The target was a DUF4258 domain-containing protein from an uncultured archaeon.

Target sequence: MKIIFTNHAKVKFKILERHGFKITEDHIKETVENPASKTHGRKDRLIMQRPFDDTHMLRVICEVESNDNVKVIMFYPARRDRYEN

Starting antibody Fv, numbered sequentially along each chain: VH: EVQLVESGPALVKPTQTLTLTCSFSGFSLSTSGVFVSWIRQPPGKALEWLALIDVSSDDNYITYSSSLKTRLTISKDTSKSQVVLTMTNMDPVDTATYYCARTLYPSGAYYFIFDLWGRGTLVTVSS VL: QPVLTQPPSASGTPGQRVTISCSGSSSFDSGVEISWYQQVPGTAPKLLIYGNSERASGVPDRFSGSKSATSASLAISGLQSEDEADYYCAALDVFDSDVMVFGGGTKLTVL

A model of the two together, with the target as the first chain:
Amino acid sequence: MKIIFTNHAKVKFKILERHGFKITEDHIKETVENPASKTHGRKDRLIMQRPFDDTHMLRVICEVESNDNVKVIMFYPARRDRYEN
Amino acid sequence: EVQLVESGPALVKPTQTLTLTCSFSGFSLSTSGVFVSWIRQPPGKALEWLALIDVSSDDNYITYSSSLKTRLTISKDTSKSQVVLTMTNMDPVDTATYYCARTLYPSGAYYFIFDLWGRGTLVTVSS
Amino acid sequence: QPVLTQPPSASGTPGQRVTISCSGSSSFDSGVEISWYQQVPGTAPKLLIYGNSERASGVPDRFSGSKSATSASLAISGLQSEDEADYYCAALDVFDSDVMVFGGGTKLTVL
Repeated sequence: MKIIFTNHAKVKFKILERHGFKITEDHIKETVENPASKTHGRKDRLIMQRPFDDTHMLRVICEVESNDNVKVIMFYPARRDRYEN
Repeated sequence: EVQLVESGPALVKPTQTLTLTCSFSGFSLSTSGVFVSWIRQPPGKALEWLALIDVSSDDNYITYSSSLKTRLTISKDTSKSQVVLTMTNMDPVDTATYYCARTLYPSGAYYFIFDLWGRGTLVTVSS
Repeated sequence: QPVLTQPPSASGTPGQRVTISCSGSSSFDSGVEISWYQQVPGTAPKLLIYGNSERASGVPDRFSGSKSATSASLAISGLQSEDEADYYCAALDVFDSDVMVFGGGTKLTVL
């Protein structure tokens, strides 16, 4: 499994760090390889997510390519205590 | 005083390129996570987000509406406190009020909000 | 197919509580944050609610927001004539690389 980032995804590491989220490529790899949950969404894209800190999940939106490469479209920290029902 | 003011032509002919300028003032640009967006609204219709650009850093973080991205270019001149939107190949369906808005990244989650809006400028596309 | 769906209209009489819904497709999972905007006719929109339930500065506490897994709601208690406006929900479309989307808007009439 090879993880591929879009140019848009690569720029986001800087934006998130400036906002206090030190998300690294290793965090993305762990989430893709060992997701706590994996669901299907629009555009044949997958949401893979894993706890990041006490209040956030890390979500990775990705496509699995025909050569089993995983293309990272988007990632972001999501608050995990917002929805209980 | 914090404000944004849109400027550009009131009338554009079909196929022409629209250029709009957002002049903003009173922002602290040393604060991270400050962006400017363009949003439009055809008469009597819903708001439609067009584009966003980071104005708080030297990074060129830019996003566009996926349906319009081939027609849009957003740029900034932070020394003039200006953001510029161009939209190519204008058509009568692009008749709308165009707003610029300060766009913020709230702490604790990843999403954008439009906390301060300009008054908007009406652009009519007609022959 | 819209990412965010709102009823086109709502109505109430002064003093009533009204709610305006905003329904999302798969983008309404636990990671989606909703904001709400008020637009009085002839004026620019203004931020009303962010982070699903946080009021913007200067917004009266009779405005409230909530979100479940499949929908979000704006509630207005003690309805007043100046609340007659269009209301828009907005969110990030996470399947489209930081694209912001608005709902179709709800025209609130105060009878």

Nothing was measured in the laboratory, and every structure and outcome below is a computational prediction.

Round 1 made two swaps in the heavy chain (H:), H:aspartate 59 to glutamate and H:serine 107 to glutamate. H:Asp59 had formed a salt bridge with target Arg18, while H:Ser107 had no stable contact. Predicted affinity increased relative to the starting design, and the variant became the baseline. H:Glu59 only grazed target Lys14 and Arg18, and H:Glu107 found no partner. In the light chain (L:), L:Gly31 gained a backbone hydrogen bond to Tyr76 and L:Val94 settled against Met74 (unprefixed residues are always the target's). The glutamates' own contacts did not explain the gain.

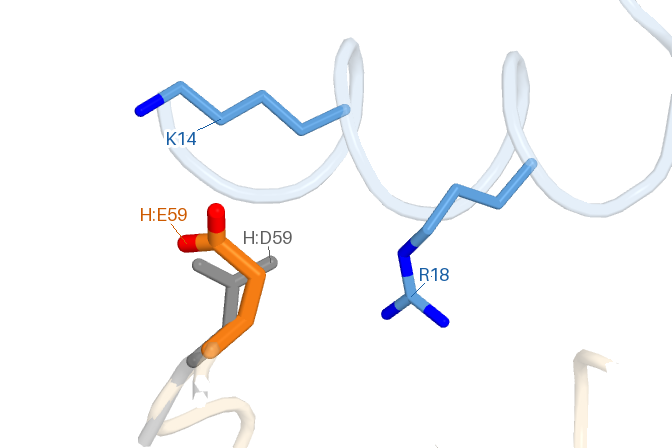
H:aspartate 59 to glutamate beside Lys14 and Arg18, with the old side chain gray, the new one orange and target residues blue. Each close-up shows one of several predicted models, with close polar atoms joined by dashes; some don't hold up in repeat predictions, and the text doesn't count them.

Round 2 swapped L:phenylalanine 95 to tyrosine and L:serine 97 to alanine in CDR-L3. The phenylalanine had lain against Gly41, Arg42 and Ile47, its backbone bonded to Arg45, and the serine had hydrogen-bonded to the Ile73 backbone. The modelled interaction suffered greatly, and the baseline stood. The tyrosine kept the old contacts, whereas the alanine rested on His8 without bonding to Ile73. The missing serine hydroxyl was a plausible cause, although neither swap was isolated.

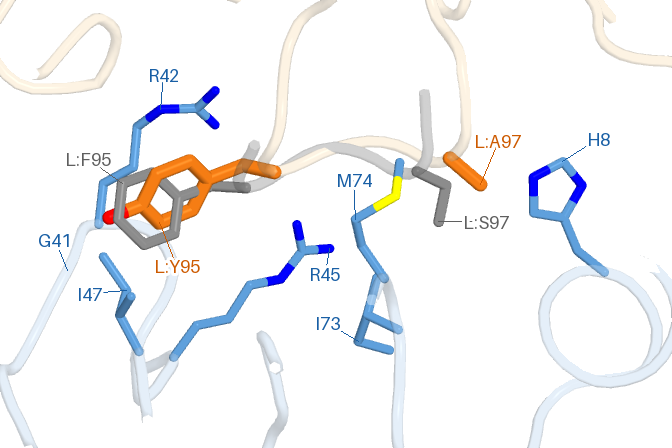
L:phenylalanine 95 to tyrosine and L:serine 97 to alanine, with His8, Arg42, Arg45, Ile47 and Ile73.

Round 3 paired L:glycine 31 to histidine with L:aspartate 96 to leucine. The glycine backbone, in CDR-L1, had bonded to Tyr76, and the aspartate had formed a salt bridge with Lys43. These changes sharply decreased the binder's predicted affinity and were dropped. No reliable pose emerged, but leucine cannot pair with a lysine's charge, and histidine may have crowded the loop.

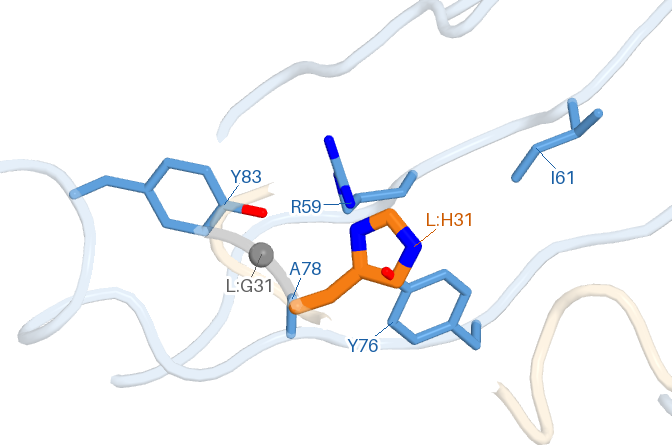
L:glycine 31 to histidine, laid onto the baseline pose near Arg59, Tyr76 and Tyr83.

Round 4 combined L:serine 30 to glutamate, L:glycine 31 to tyrosine and L:glutamate 54 to aspartate. The serine had touched Tyr83 and the glycine Tyr76, while L:Glu54, in CDR-L2, had no regular partner. Computed affinity fell far below the baseline, which was retained. L:Glu30 formed a salt bridge with Arg42, L:Tyr31 lost the Tyr76 bond, and some heavy-chain contacts with His8 and Arg18 disappeared. Larger side chains in CDR-L1 may have shifted the whole binder.

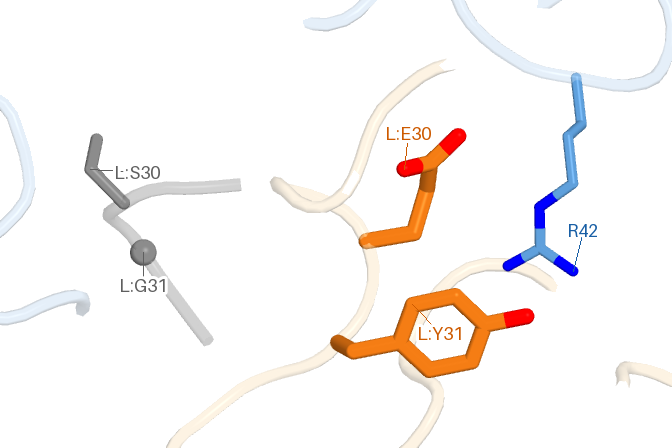
L:glycine 31 to tyrosine and L:serine 30 to glutamate near Arg42, with the old binder laid onto the new pose.

Round 5 swapped H:tyrosine 105 to proline and H:proline 106 to isoleucine in CDR-H3, along with L:glycine 31 to tyrosine. H:Tyr105 had covered Ile15 and His19, while the proline and glycine backbones had bonded to His19 and Tyr76, respectively. The predicted interaction suffered badly, and nothing was kept. Both heavy-chain positions still reached His19, but H:Pro105 missed Ile15, L:Tyr31 made no lasting contact, and H:Tyr61 left His8. Either altered loop could have been responsible.

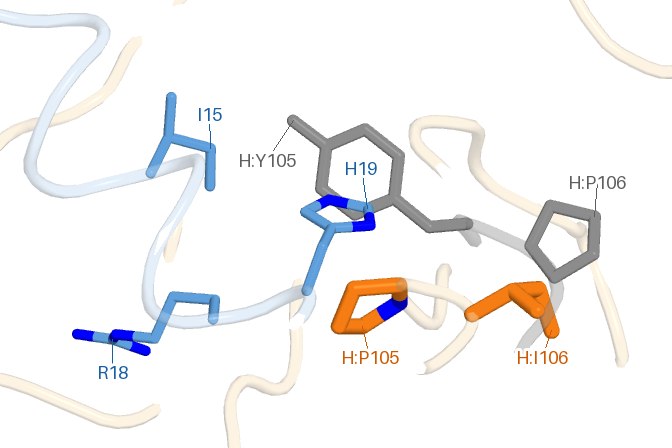
H:tyrosine 105 to proline and H:proline 106 to isoleucine, with Ile15, Arg18 and His19.

Round 6 introduced H:tyrosine 61 to histidine and L:serine 26 to aspartate. The CDR-H2 tyrosine had lain along a target helix, spanning His8, Val11, Lys12 and Ile15 and hydrogen-bonding to His8; the serine had skimmed Gly41 and Arg42. The swaps greatly reduced the binder's expected affinity and were discarded. L:Asp26 touched Arg42, while H:His61 retained only Val11. The smaller, more polar ring probably covered too little of the helix.

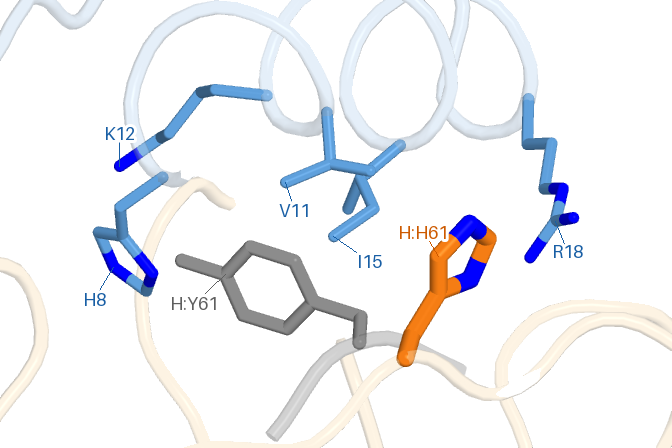
H:tyrosine 61 to histidine, with His8, Val11, Lys12 and Ile15.

Round 7 tested H:tyrosine 110 to phenylalanine, L:serine 30 to glutamate and L:alanine 56 to proline. The CDR-H3 tyrosine had hydrogen-bonded to Lys12 and also contacted Leu16, Tyr76 and Pro77; the serine had touched Tyr83, and the alanine nothing consistently. Predicted affinity decreased steeply, leaving the baseline in place. H:Phe110 held only Tyr76 and Pro77, L:Glu30 brushed Arg59 and Tyr83, and L:Gly31 lost its Tyr76 bond. With both chains losing contacts, the cause could not be assigned to one swap.

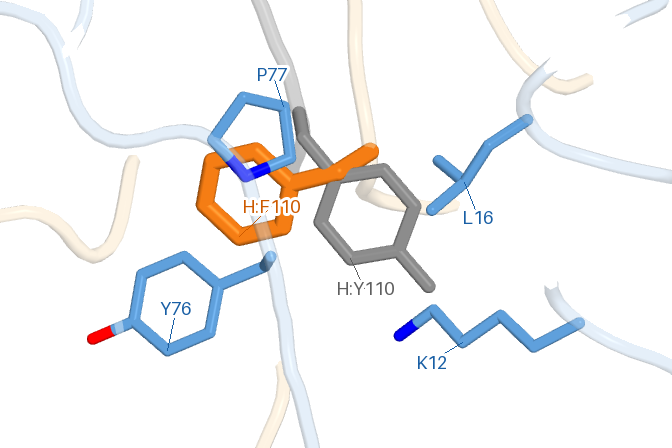
H:tyrosine 110 to phenylalanine, with Lys12, Leu16, Tyr76 and Pro77.

Round 8 swapped H:serine 56 to glutamate and H:serine 57 to glycine in CDR-H2. The first serine had scarcely reached Arg18, whereas the second had rested against it with a hydrogen bond. The computed interaction suffered severely, and the pair was set aside. H:Glu56 gained a salt bridge to Arg18, but H:Gly57 almost lost contact. The new bridge apparently could not offset the missing hydroxyl or a more flexible loop.

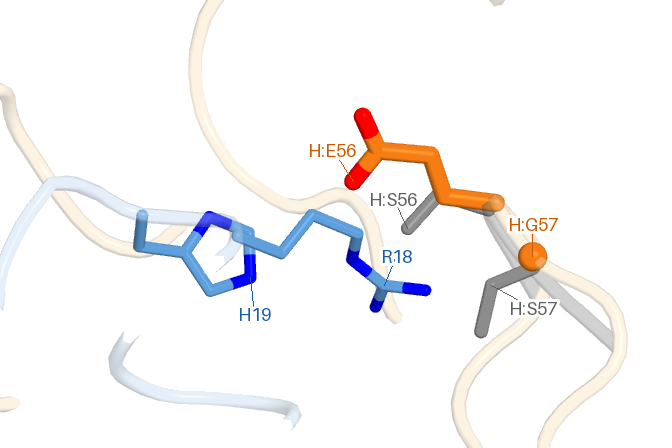
H:serine 56 to glutamate and H:serine 57 to glycine, with Arg18 and His19.

Round 9 combined H:tyrosine 61 to glutamate with L:glutamate 33 to tryptophan. The tyrosine had covered the helix from His8 to Ile15, and L:Glu33 had formed salt bridges with Arg79 and Arg82. These changes cut the binder's predicted affinity drastically and were not adopted. The variant could not be placed with confidence, so the loss of helix packing and charge pairing was only a likely explanation.

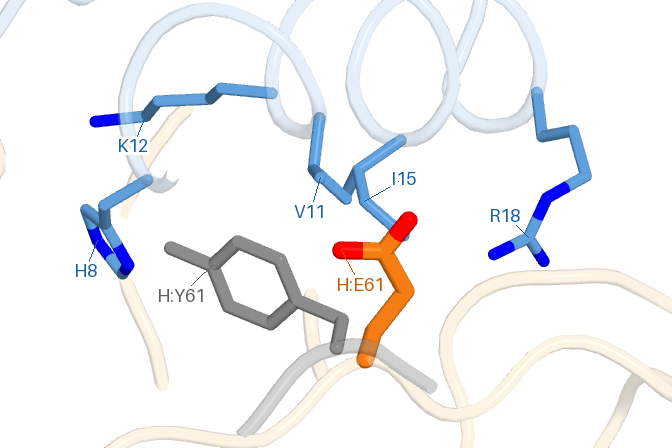
H:tyrosine 61 to glutamate, laid onto the baseline pose beside His8, Val11, Lys12 and Ile15.

Round 10 swapped L:aspartate 96 to tryptophan and L:serine 97 to glutamine, replacing the partners of Lys43 and the Ile73 backbone. Modelled affinity decreased greatly, and the baseline remained. Again the pose was uncertain. Two bulkier, uncharged residues presumably fitted poorly where short polar ones had met a basic surface.

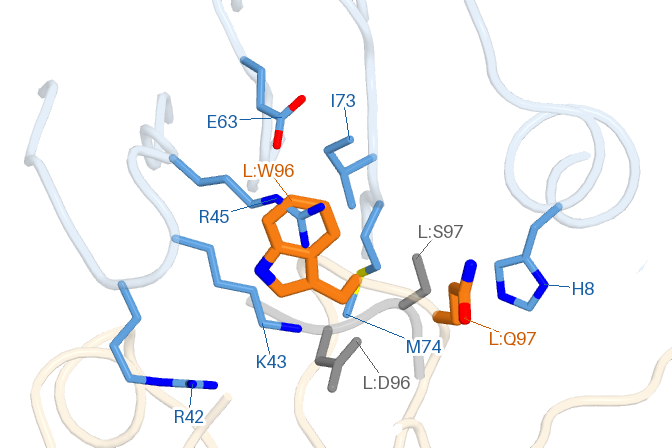
L:aspartate 96 to tryptophan and L:serine 97 to glutamine, laid onto the baseline pose near His8, Lys43, Arg45 and Ile73.

Round 11 introduced H:tyrosine 61 to leucine, L:serine 26 to arginine and L:glutamate 33 to aspartate. The old residues had respectively covered the His8 helix, skimmed Gly41 and Arg42, and bridged Arg79 and Arg82. The predicted interaction suffered heavily, and all three were dropped. No dependable pose was available. Leucine lacks the ring and hydroxyl, aspartate may have fallen short of the arginines, and the added arginine may have repelled Arg42.

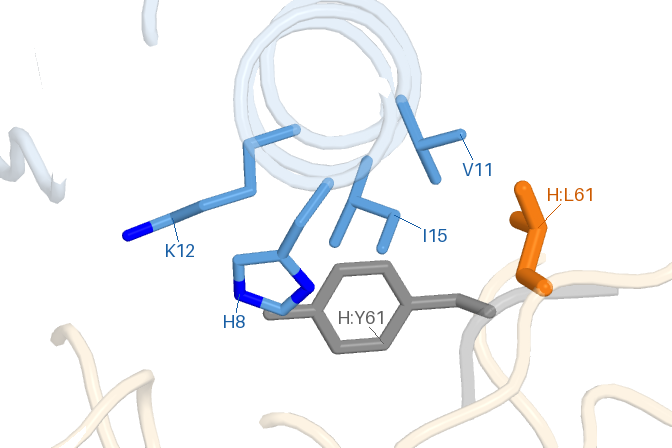
H:tyrosine 61 to leucine, with His8, Val11, Lys12 and Ile15.

Round 12 paired H:tyrosine 110 to phenylalanine with L:glutamate 54 to aspartate. The tyrosine had engaged Lys12, Leu16, Tyr76 and Pro77, and the glutamate had no stable contact. The swaps increased the binder's predicted affinity and entered the baseline. H:Phe110 now sat among Leu16, His19, Phe21, His56 and Pro77, while L:Asp54 just reached Arg82. Losing the hydroxyl may have let the ring settle into this ring-rich pocket. Each swap had fared poorly in rounds 4 or 7, suggesting that its companions there, which both times included L:Glu30, had done the harm.

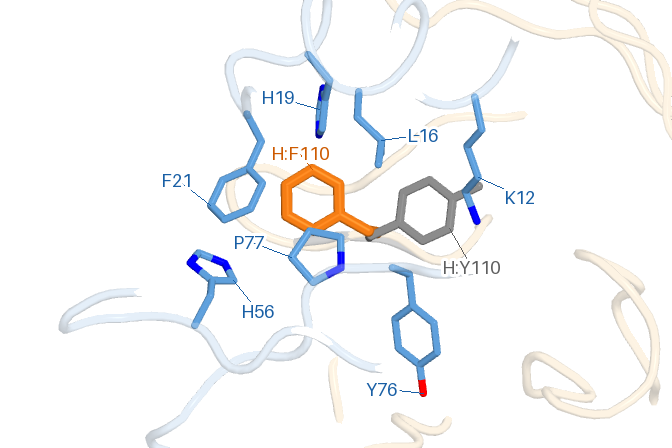
H:tyrosine 110 to phenylalanine, with Leu16, His19, Phe21, His56 and Pro77.

Round 13 swapped H:glutamate 59 to isoleucine, L:serine 30 to glycine and L:aspartate 96 to glutamate. In the updated baseline, H:Glu59 had paired with Lys14 and L:Asp96 with Lys43, while the serine had touched Tyr83 and bonded to the Arg82 backbone. Predicted affinity increased, and all three were carried forward. H:Ile59 lay against Lys14, Ile15 and Arg18, and L:Glu96 bridged both Lys43 and Arg45. L:Gly30 made only glancing contacts, but its neighbour L:Gly31 gained a backbone bond to Tyr83. Nonpolar packing on the helix, a longer acid and a more pliable loop may each have contributed.

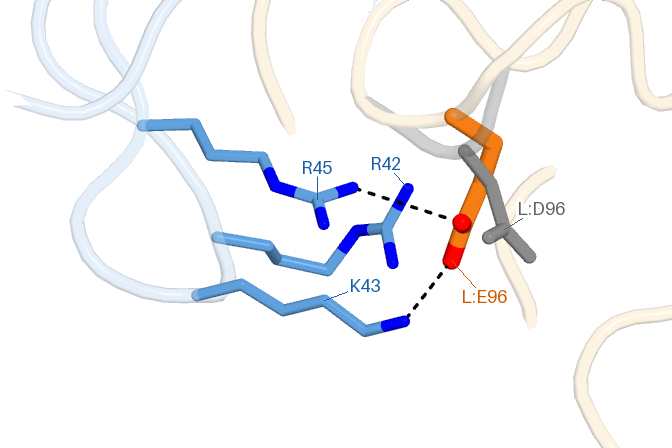
L:aspartate 96 to glutamate, with Arg42, Lys43 and Arg45.

Round 14 combined L:aspartate 29 to arginine, L:serine 97 to aspartate and L:aspartate 98 to isoleucine. L:Asp29 had bonded to Gln49 and Arg59, L:Ser97 to His8 and Ile73, and L:Asp98 had paired with Lys12 while touching Met74. The modelled interaction suffered greatly, and the baseline held. L:Asp97 took over the Lys12 salt bridge but lost Ile73, L:Ile98 merely leaned on Lys12, and L:Arg29 hardly met Arg59. Replacing that charge pair with like charges probably contributed, as did the loss of heavy-chain backbone bonds to His8 and His19.

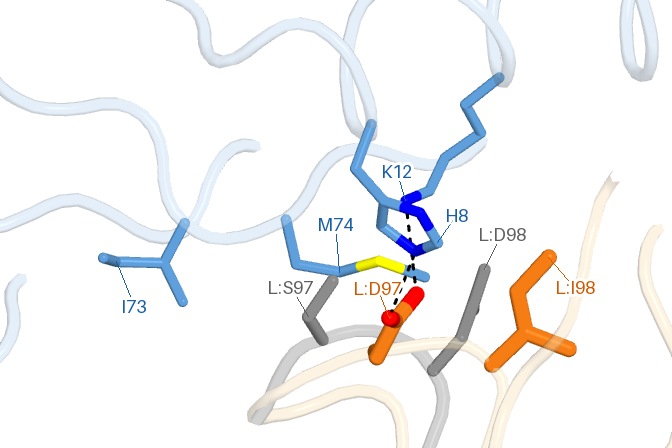
L:serine 97 to aspartate and L:aspartate 98 to isoleucine, with His8, Lys12, Ile73 and Met74.

Round 15 swapped H:phenylalanine 35 to isoleucine and L:glycine 30 to aspartate. The CDR-H1 phenylalanine had rested on Ile15, and the glycine had grazed Arg79, Arg82 and Tyr83. The changes strongly decreased the binder's computed affinity and were rejected. L:Asp30 made backbone bonds to Arg59 and Tyr83, but H:Ile35 had no steady partner, and heavy-chain backbone bonds to His8 and His19 vanished. A looser hold on the helix seemingly outweighed the new contacts.

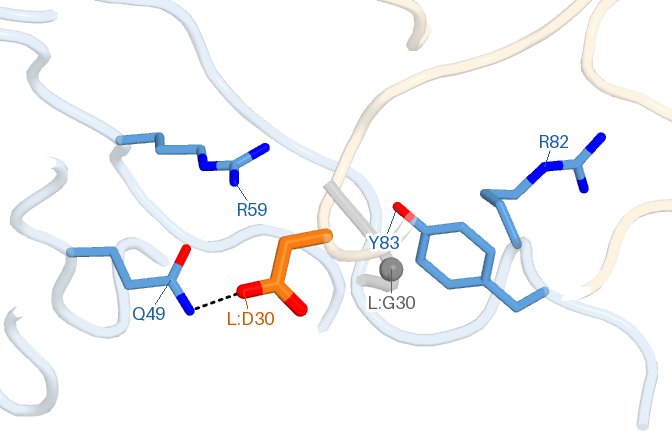
L:glycine 30 to aspartate, with Gln49, Arg59, Arg82 and Tyr83.

The best design was that of round 13, carrying H:Ile59, H:Glu107, H:Phe110, L:Gly30, L:Asp54 and L:Glu96. Its interface was confidently modelled, and its predicted affinity far exceeded that of the start.

Final sequence: VH: EVQLVESGPALVKPTQTLTLTCSFSGFSLSTSGVFVSWIRQPPGKALEWLALIDVSSDINYITYSSSLKTRLTISKDTSKSQVVLTMTNMDPVDTATYYCARTLYPEGAFYFIFDLWGRGTLVTVSS VL: QPVLTQPPSASGTPGQRVTISCSGSSSFDGGVEISWYQQVPGTAPKLLIYGNSDRASGVPDRFSGSKSATSASLAISGLQSEDEADYYCAALDVFESDVMVFGGGTKLTVL

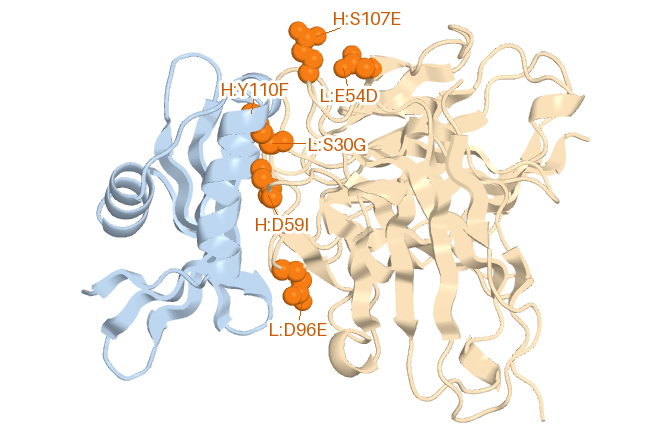
The final complex, with the target pale blue, the binder pale orange and side chains that differ from the start as orange spheres.

Overall, the predictions favored aromatic and nonpolar heavy-chain residues along the target helix from His8 to His19: tyrosines at H:61 and H:105, phenylalanines at H:35 and H:110, and isoleucine at H:59. On the light chain they favored acids facing the target's basic residues, with L:Asp29 at Arg59, L:Glu33 at Arg79 and Arg82, L:Asp93 at Arg42, L:Glu96 at Lys43 and Arg45, and L:Asp98 at Lys12. These were accompanied by L:Phe95 against Ile47, glycines at L:30 and L:31, and a hydrogen-bonding serine at L:97. They disfavored replacing H:Tyr61, enlarging L:30 or L:31, and exchanging the paired acids for nonpolar or basic residues. Because every round changed several positions, these preferences were inferred from combinations rather than from single swaps.